# Substitutions in a nanobody designed against 14 kDa phosphohistidine phosphatase

Target, 14 kDa phosphohistidine phosphatase: MAAAEAEALGRVADVEIDGGGVFKYVLLRVRPRRAGAAGKEVVRGHGWAEYHADIYDKAAAELERQGLDCECLGGGRISHQHEEKKIHVYGYSVGFGRANHSVTTEKLKAKYPDYEITWADEGY

Starting binder, a nanobody (VHH): QLQLVESGGGLVQAGGSMRLSCAASRNIRYYLMGWHRQAPGKQRELVAKIFSRNPKYADSVKGRFTISRDNTKNTVYLQMNSLKVEDTAVYYCAAVHEDSEEIYWGQGTQVTVSS

Folding the sequences together gives this model.
Amino acid sequence: MAAAEAEALGRVADVEIDGGGVFKYVLLRVRPRRAGAAGKEVVRGHGWAEYHADIYDKAAAELERQGLDCECLGGGRISHQHEEKKIHVYGYSVGFGRANHSVTTEKLKAKYPDYEITWADEGY
Amino acid sequence: QLQLVESGGGLVQAGGSMRLSCAASRNIRYYLMGWHRQAPGKQRELVAKIFSRNPKYADSVKGRFTISRDNTKNTVYLQMNSLKVEDTAVYYCAAVHEDSEEIYWGQGTQVTVSS
């Protein structure tokens, strides 16, 4: 069980965000339900979401089916300017609080190594 | 306007358990729901809050209290176990709308823990 959950954790994408636009995002801690593993942070952001809870609820449901627990570490917004290869991470979620945008930015840099990626605590 | 009504308070012996309820007049899906408490002569303090399925707790109640919500009944609960005399307070339900940030408060329910 612990080995299967660790394997499932490895298949969870670090970043799933829309290909462009301005949208809400959440930073999540995903970990195996059993055996004290630290888990990892993942970024989820989508323009279809009217509220941060919409993103969290969808992600949590998917992860729970794989035996993974999911905790929201906060939220914000992402401006994804695909044609200019720029991403800006900012803002907060009233319900979940402000995510640590520097963590989100490091995850984004790994997926978009040729992008200019910046963050700020300000904005909404 | 969102209205909140707490219930379930009363007198309980130390070590005992009690469950508080907060009924909301509208759908609470997109509200940060919480319980605060205020003991005589002290400032009101956060006890627990929950947004979606994501609960958070004050250190003083971790492991003893559980916040939960039932969106179909527009109700939030606080299950309080292993109660201590220092848990004695008026407990208030609060709601904060995700986008407007407007804060709504209930009238409070007294919890008294006797030694």

The site on the target comprised a helical face (His52, Ala53, Asp54, Tyr56, Asp57, Ala60, Ala61 and Glu64), strand residues Lys24 and Cys70 to Cys72, and loop residues Glu50, Tyr51, Tyr92 to Phe96 and Tyr124. All structures and binding outcomes described here came from computation rather than experiment.

Each mutant was compared with the parent, meaning the best design up to that point. Residues were numbered sequentially along each chain, without an antibody numbering scheme.

## 1. Arg53→Leu

Binder Arg53 lay in CDR2 and had no assignable contacts, because the starting design could not be placed reliably on the target. The Arg53→Leu form was predicted to grip the target about as tightly, and the parent was kept. The mutant's placement was also uncertain, so the structures did not explain why trading a positive charge for a hydrophobic group mattered so little.

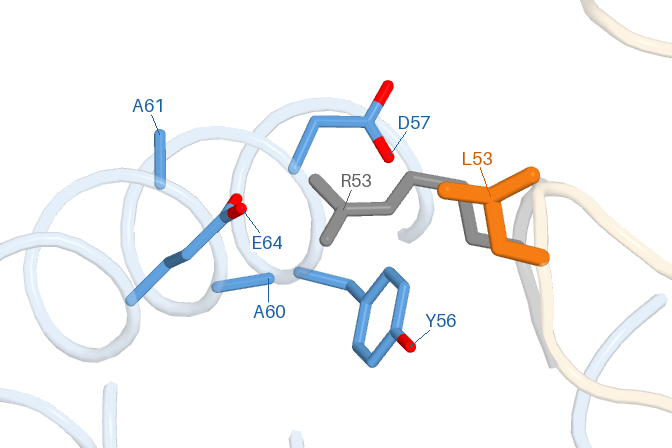
Binder Arg53→Leu is shown near target Tyr56, Asp57 and Glu64, with the old side chain gray, the new one orange and target residues blue. In every panel, a dashed line is a polar contact in that particular model; the text counts only contacts that most of the models share.

## 2. Arg29→Asn and Glu98→Leu

This mutant removed a positive charge from CDR1 (Arg29) and a negative charge from CDR3 (Glu98), neither with defined partners. The predicted effect of the pair was weaker binding, and both were discarded. No reliable binding mode emerged, and the loss could not be assigned to either substitution.

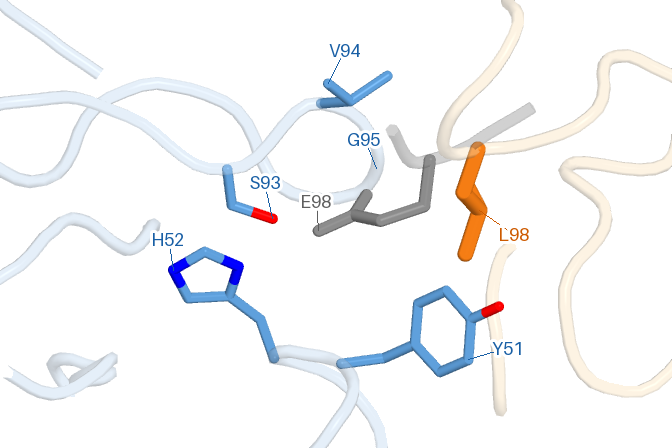
Binder Glu98→Leu is shown with target Tyr51, His52 and Ser93 to Gly95.

## 3. Asn54→Met

Binder Asn54, a short polar residue in CDR2 with undefined contacts, was replaced by the longer, nonpolar methionine. After Asn54→Met, the binder was predicted to bind more tightly, and this mutant became the parent. The complex now had a defined arrangement, with Met54 resting against target Tyr56, Glu71 and Phe96. A flexible thioether suits aromatic surfaces, and it probably supplied an anchor that the small amide could not.

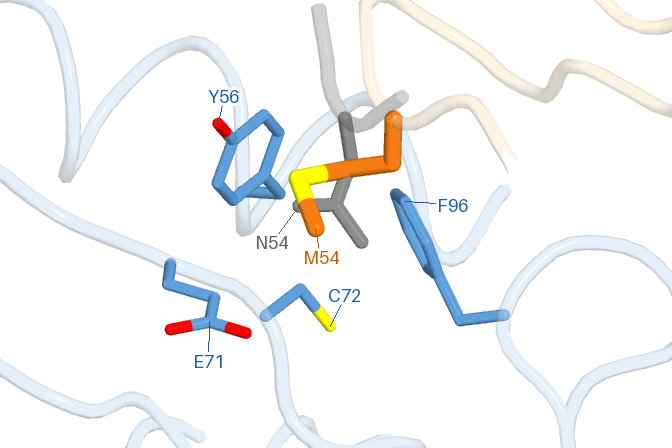
Binder Asn54→Met is shown with target Tyr56, Glu71, Cys72 and Phe96.

## 4. Phe51→Leu

Binder Phe51, in CDR2, lay against target Ala53, Gly95 and Phe96. With Phe51→Leu engineered in, the binder was predicted to be an essentially unchanged partner, and the parent was kept. Leucine still reached Gly95 and Phe96 but not Ala53, and binder Ser52 lost contact with target Phe96. Binder Glu98 exchanged its hydrogen bonds to the target backbone at Val94 and Gly95 for one at His52. In this background, leucine apparently covered enough of the patch.

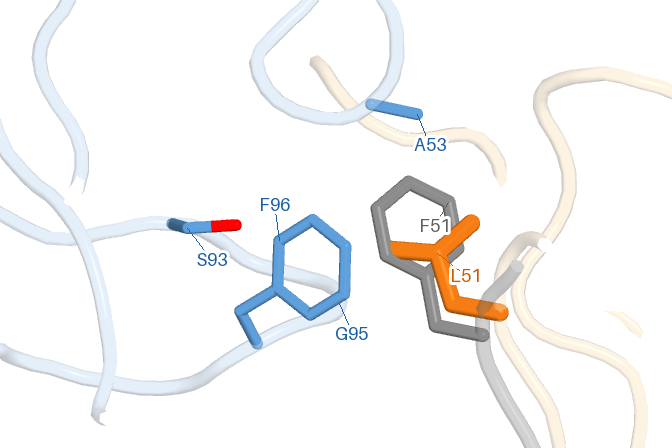
Binder Phe51→Leu is shown with target Ala53, Gly95 and Phe96.

## 5. Leu32→Tyr and Ser52→Asp

Binder Leu32 (CDR1) touched target Gly95, while binder Ser52 (CDR2) sat against target Tyr56 and Phe96 and hydrogen-bonded to Asp57. The pair was a large predicted loss for binding and was dropped. The binder no longer had a dependable position on the target. Aspartate may have been repelled by Asp57, or tyrosine may have crowded Gly95, but the two effects were not separated.

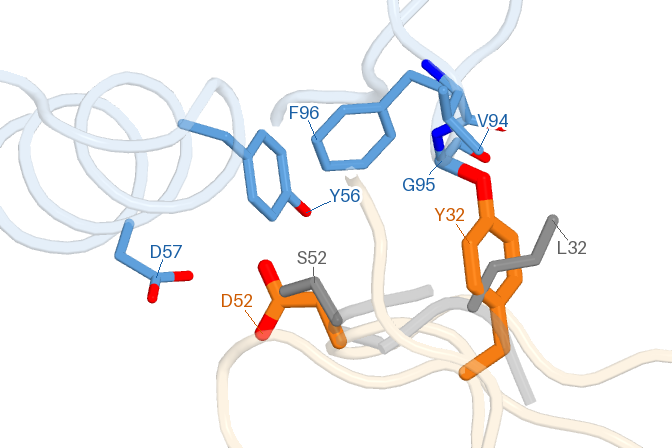
Binder Ser52→Asp and Leu32→Tyr are shown with target Tyr56, Asp57, Gly95 and Phe96.

## 6. Glu98→Gln

Binder Glu98 contacted target Tyr51 and Val94, and hydrogen-bonded to His52, Ser93 and the backbone of Val94 and Gly95. Predicted affinity for Glu98→Gln went sharply down, so glutamate stayed. The mutant's contacts could not be resolved. Glutamine has nearly the same shape but is neutral and replaces an acceptor oxygen with a donor group, which suggested that this polar site needed the carboxylate itself.

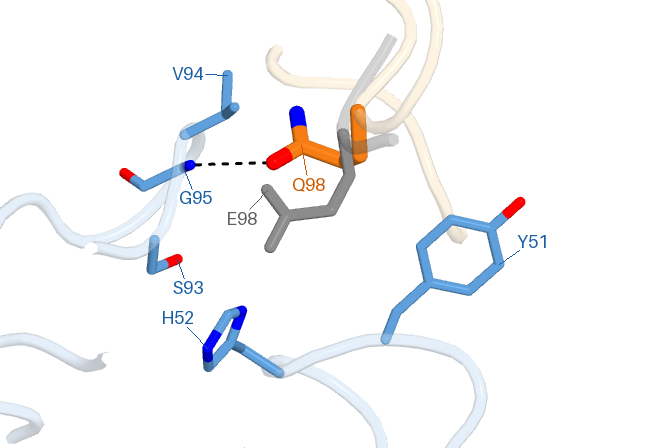
Binder Glu98→Gln is shown with target Tyr51, His52 and Ser93 to Gly95.

## 7. Tyr30→Gln and Phe51→Leu

Binder Tyr30 (CDR1) lay across target Tyr51, Ala53 and Asp54 and hydrogen-bonded to Asp54; binder Phe51 covered target Ala53, Gly95 and Phe96. The doubly substituted form was predicted to grip less tightly and was not retained. It had no well-defined binding mode. Because Phe51→Leu alone had been predicted to be neutral in this parent, loss of the Tyr30 side chain was the likelier cause, although a joint effect around Ala53 remained possible.

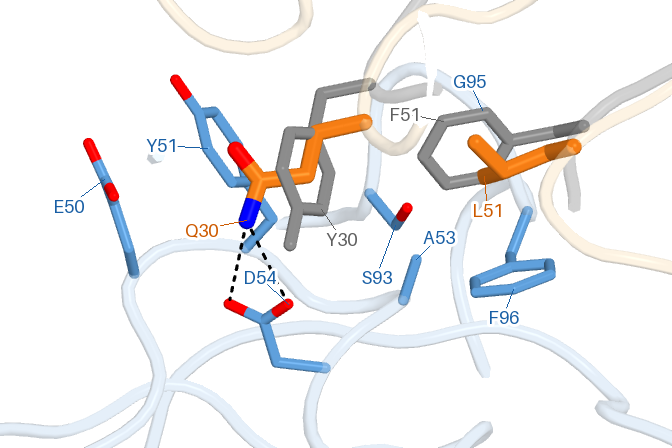
Binder Phe51→Leu and Tyr30→Gln are shown with target Tyr51, Ala53, Asp54, Gly95 and Phe96.

## 8. Met54→Trp

Binder Met54 rested on target Tyr56, Glu71 and Phe96. The computed effect of Met54→Trp was weaker binding, and methionine was kept. As with asparagine here, the complex could not be modelled with confidence. Hydrophobicity alone therefore seemed insufficient, and the rigid indole may have been too bulky for a surface to which methionine could adapt.

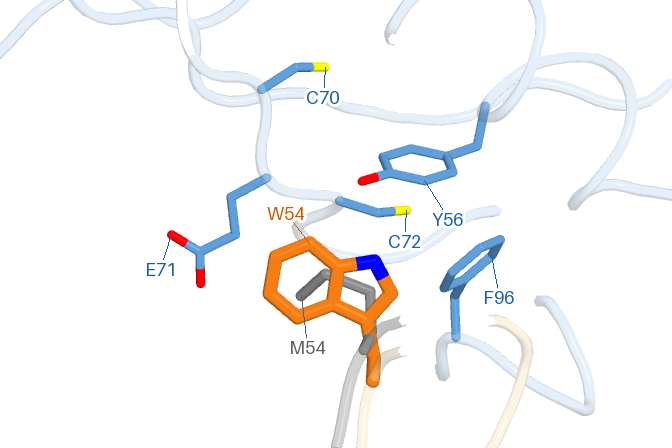
Binder Met54→Trp is shown with target Tyr56, Cys70 to Cys72 and Phe96.

## 9. Asp99→Asn

Binder Asp99, in CDR3, formed a salt bridge with target Lys24 and touched target Tyr51. Asp99→Asn was a predicted gain for binding and was carried forward. Asparagine kept the Tyr51 contact and hydrogen-bonded to target Lys24, Tyr124 and the backbone of Glu50. An amide can both donate and accept hydrogen bonds, and this versatility, perhaps with reduced repulsion near Glu50, plausibly outweighed the lost salt bridge.

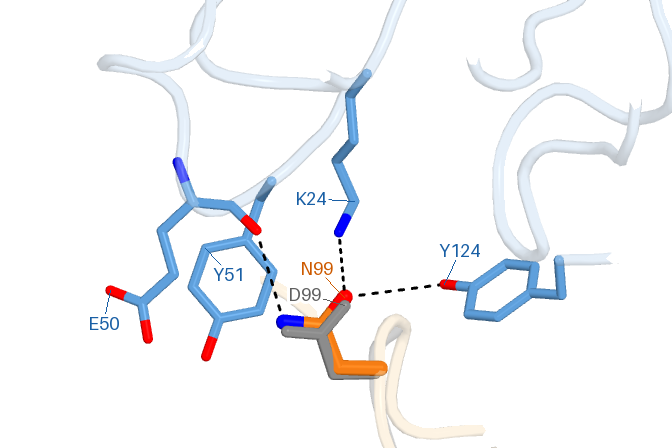
Binder Asp99→Asn is shown with target Lys24, Glu50, Tyr51 and Tyr124.

## 10. Phe51→Pro and Val96→Ile

Binder Phe51 covered target Ala53, Gly95 and Phe96, and binder Val96 (CDR3) touched target Val94. With both substitutions introduced, the binder was expected to be a far looser partner, and neither was kept. No credible placement remained. Proline removes the aromatic ring and a backbone donor and may have distorted CDR2, though crowding by isoleucine could also have contributed.

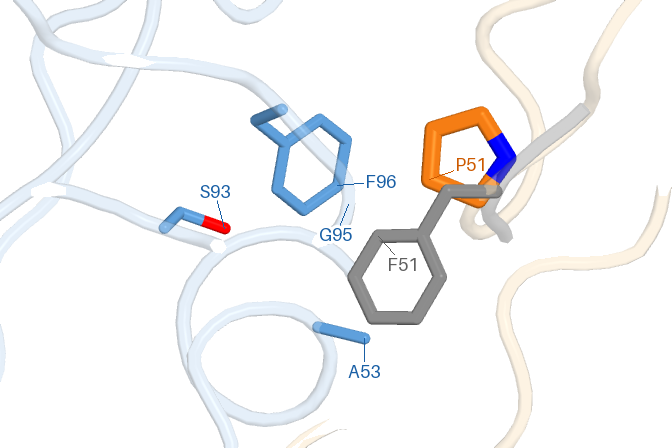
Binder Phe51→Pro is shown with target Ala53, Gly95 and Phe96.

## 11. Phe51→Tyr and His97→Tyr

Binder Phe51 contacted target Ala53, Gly95 and Phe96, while binder His97 (CDR3) leaned on target Tyr51. The pair was a computed gain for binding, and the double mutant became the parent. Binder Tyr51 preserved the phenylalanine's contacts, and Tyr97 kept its packing while adding a hydrogen bond to target Tyr51.

Binder Glu98 also changed partners. It gave up hydrogen bonds to target Ser93 and the Val94 and Gly95 backbone, gaining a salt bridge with Lys24, packing against His52 and a hydrogen bond to the His52 backbone. These new polar contacts may explain the improvement, but neither tyrosine was tested alone.

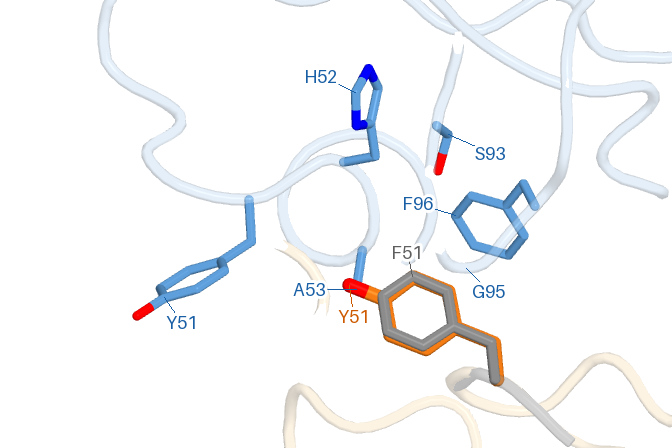
Binder Phe51→Tyr is shown with target Tyr51, His52, Ala53, Gly95 and Phe96.

## 12. Ser100→Arg

Binder Ser100, in CDR3, made no persistent contact with the target. Predicted affinity for Ser100→Arg was essentially flat, and serine was kept. Arginine found no lasting partner either, although binder Val96 lost contact with target Val94. The position probably faced solvent, where a long charged side chain is easily accommodated.

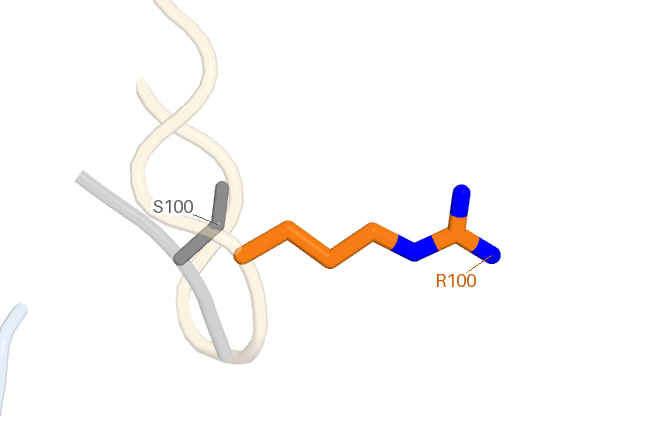
Binder Ser100→Arg is shown, with no target residue near enough to be drawn.

## 13. Leu32→Ala and Ser52→Phe

Binder Leu32 touched target Gly95, and binder Ser52 contacted target Tyr56 and Phe96 while hydrogen-bonding to Asp57. This form of the binder was predicted to grip far less tightly and was discarded. Ala32 only grazed Gly95. Phe52 lay against target Ala53 and Asp57 without the hydrogen bond, and the salt bridge from binder Glu98 to target Lys24 disappeared. A gap at position 32, a bulky nonpolar ring beside a carboxylate, or both could have been responsible.

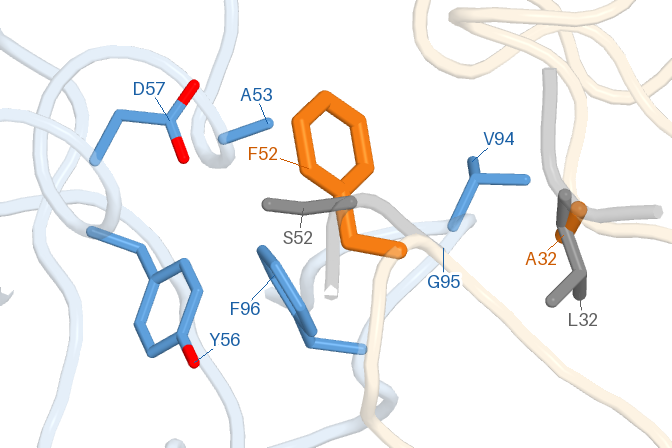
Binder Ser52→Phe and Leu32→Ala are shown with target Ala53, Tyr56, Asp57, Gly95 and Phe96.

## 14. Val96→Tyr and Ser100→Val

Binder Val96 touched target Val94, whereas Ser100 had no regular partner. The predicted effect of the pair was much weaker binding, and the parent was kept. Tyr96 still met Val94, and Val100 remained unengaged. Binder Glu98 and Asn99 both lost their bonds to target Lys24, and binder Glu101 lost its packing against target Tyr92. New contacts from binder Met54 to target Cys72 and from Glu98 to Val94 evidently did not compensate. Since position 100 had tolerated arginine, displacement of CDR3 by the large tyrosine was plausible, though not isolated.

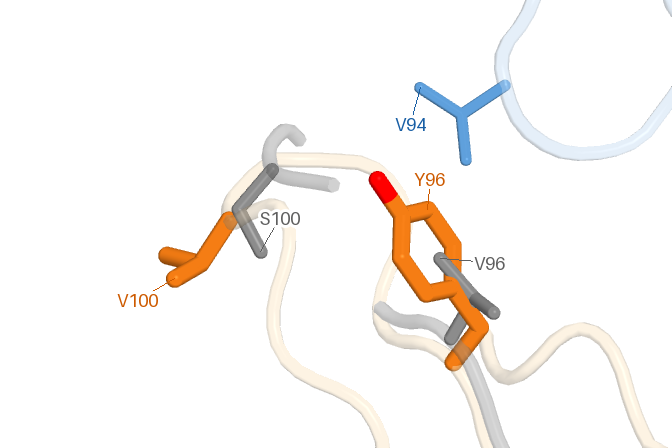
Binder Val96→Tyr and Ser100→Val are shown with target Val94.

## 15. Tyr51→Glu and Asn99→Phe

Binder Tyr51 covered target Ala53, Gly95 and Phe96; binder Asn99 hydrogen-bonded to target Lys24 and touched target Tyr51. After both substitutions, the binder was expected to bind far more loosely, and neither was retained. Its position on the target became uncertain. Either a charge on the nonpolar patch or a phenyl ring in place of a hydrogen-bonding amide could have been costly.

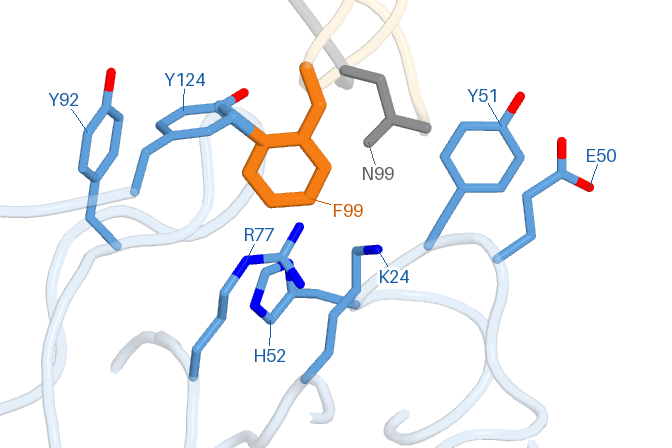
Binder Asn99→Phe is shown with target Lys24, Glu50, Tyr51 and Tyr124.

## 16. Tyr51→Leu

The ring of binder Tyr51 lay on target Ala53, Gly95 and Phe96. With Tyr51→Leu engineered in, the binder was predicted to be a looser partner, so tyrosine stayed. Leucine reached the same residues, but binder Ser52 lost target Phe96, binder Val96 lost target Val94, and Glu98 lost its salt bridge to target Lys24. Leucine had matched phenylalanine in an earlier parent, so the cost here may have reflected an advantage specific to tyrosine or a greater dependence on the ring once CDR3 had changed.

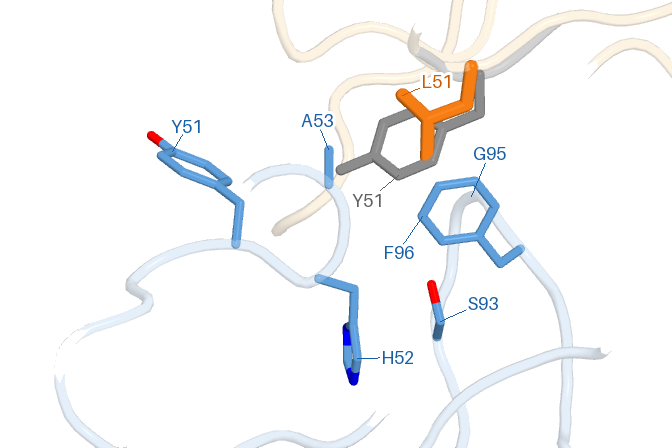
Binder Tyr51→Leu is shown with target Ala53, Gly95 and Phe96.

## 17. Tyr51→Val

Binder Tyr51, spanning target Ala53, Gly95 and Phe96, was replaced by the β-branched valine. Tyr51→Val was a large predicted loss for binding and was rejected. Valine reached only Gly95 and Phe96. Binder Tyr30 also lost target Ala53 and binder Ser52 lost target Phe96, although Met54 gained target Cys72. Valine was probably too short to bridge the target's helix and loop or to support its neighbours, consistent with its faring worse than leucine.

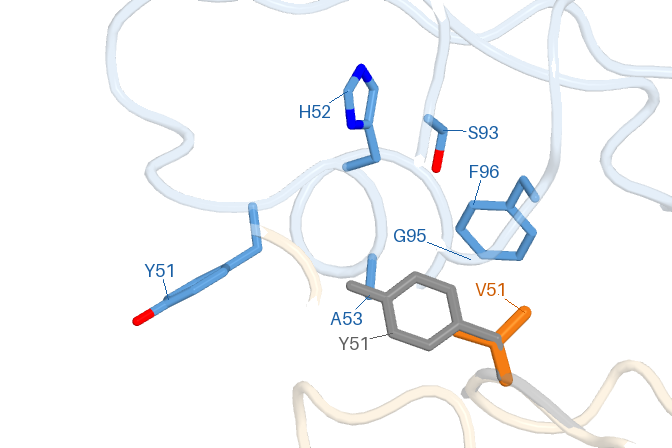
Binder Tyr51→Val is shown with target Ala53, Gly95 and Phe96.

## The resulting design and the target's preferences

The best design overall was mutant 11: QLQLVESGGGLVQAGGSMRLSCAASRNIRYYLMGWHRQAPGKQRELVAKIYSRMPKYADSVKGRFTISRDNTKNTVYLQMNSLKVEDTAVYYCAAVYENSEEIYWGQGTQVTVSS

It carried Phe51→Tyr, Asn54→Met, His97→Tyr and Asp99→Asn. Its predicted binding was far better than that of the starting design, and its interface was modelled with moderate confidence.

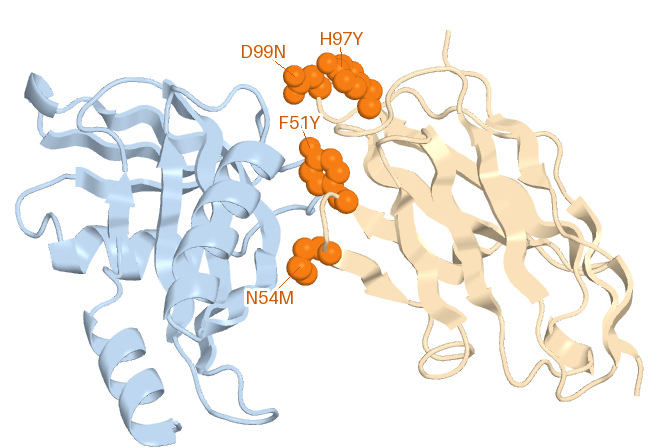
The whole final complex is shown with the target pale blue, the binder pale orange and the side chains that differ from the start as orange spheres.

In CDR2, the predictions favored well-fitted packing around target Phe96. This meant a large ring at binder position 51, with tyrosine in the best design, and flexible methionine rather than asparagine or tryptophan at 54. Between them, the small Ser52 supplied a hydrogen bond to target Asp57.

In CDR3, they favored precise polar chemistry near target Lys24, Tyr51 and His52: a carboxylate at binder position 98 but a neutral amide at 99, accompanied by tyrosine at 97. Binder Val96 and Glu101 met the target loop at Val94 and Tyr92, while position 100 appeared to contribute little.

In CDR1, Tyr30 engaged target Asp54 and its neighbours, and Leu32 covered target Gly95. Binder Arg29 and Arg53 formed modelled salt bridges with target Asp54 and Glu64, respectively, although neither was shown to be necessary.

The predictions argued most directly against neutralizing Glu98, shrinking binder Tyr51 and enlarging Met54. On the weaker evidence of paired substitutions, they also disfavored removing the ring at 30, resizing Leu32, placing proline or an acid at 51, placing an acid or a ring at 52, enlarging Val96 and putting phenylalanine at 99.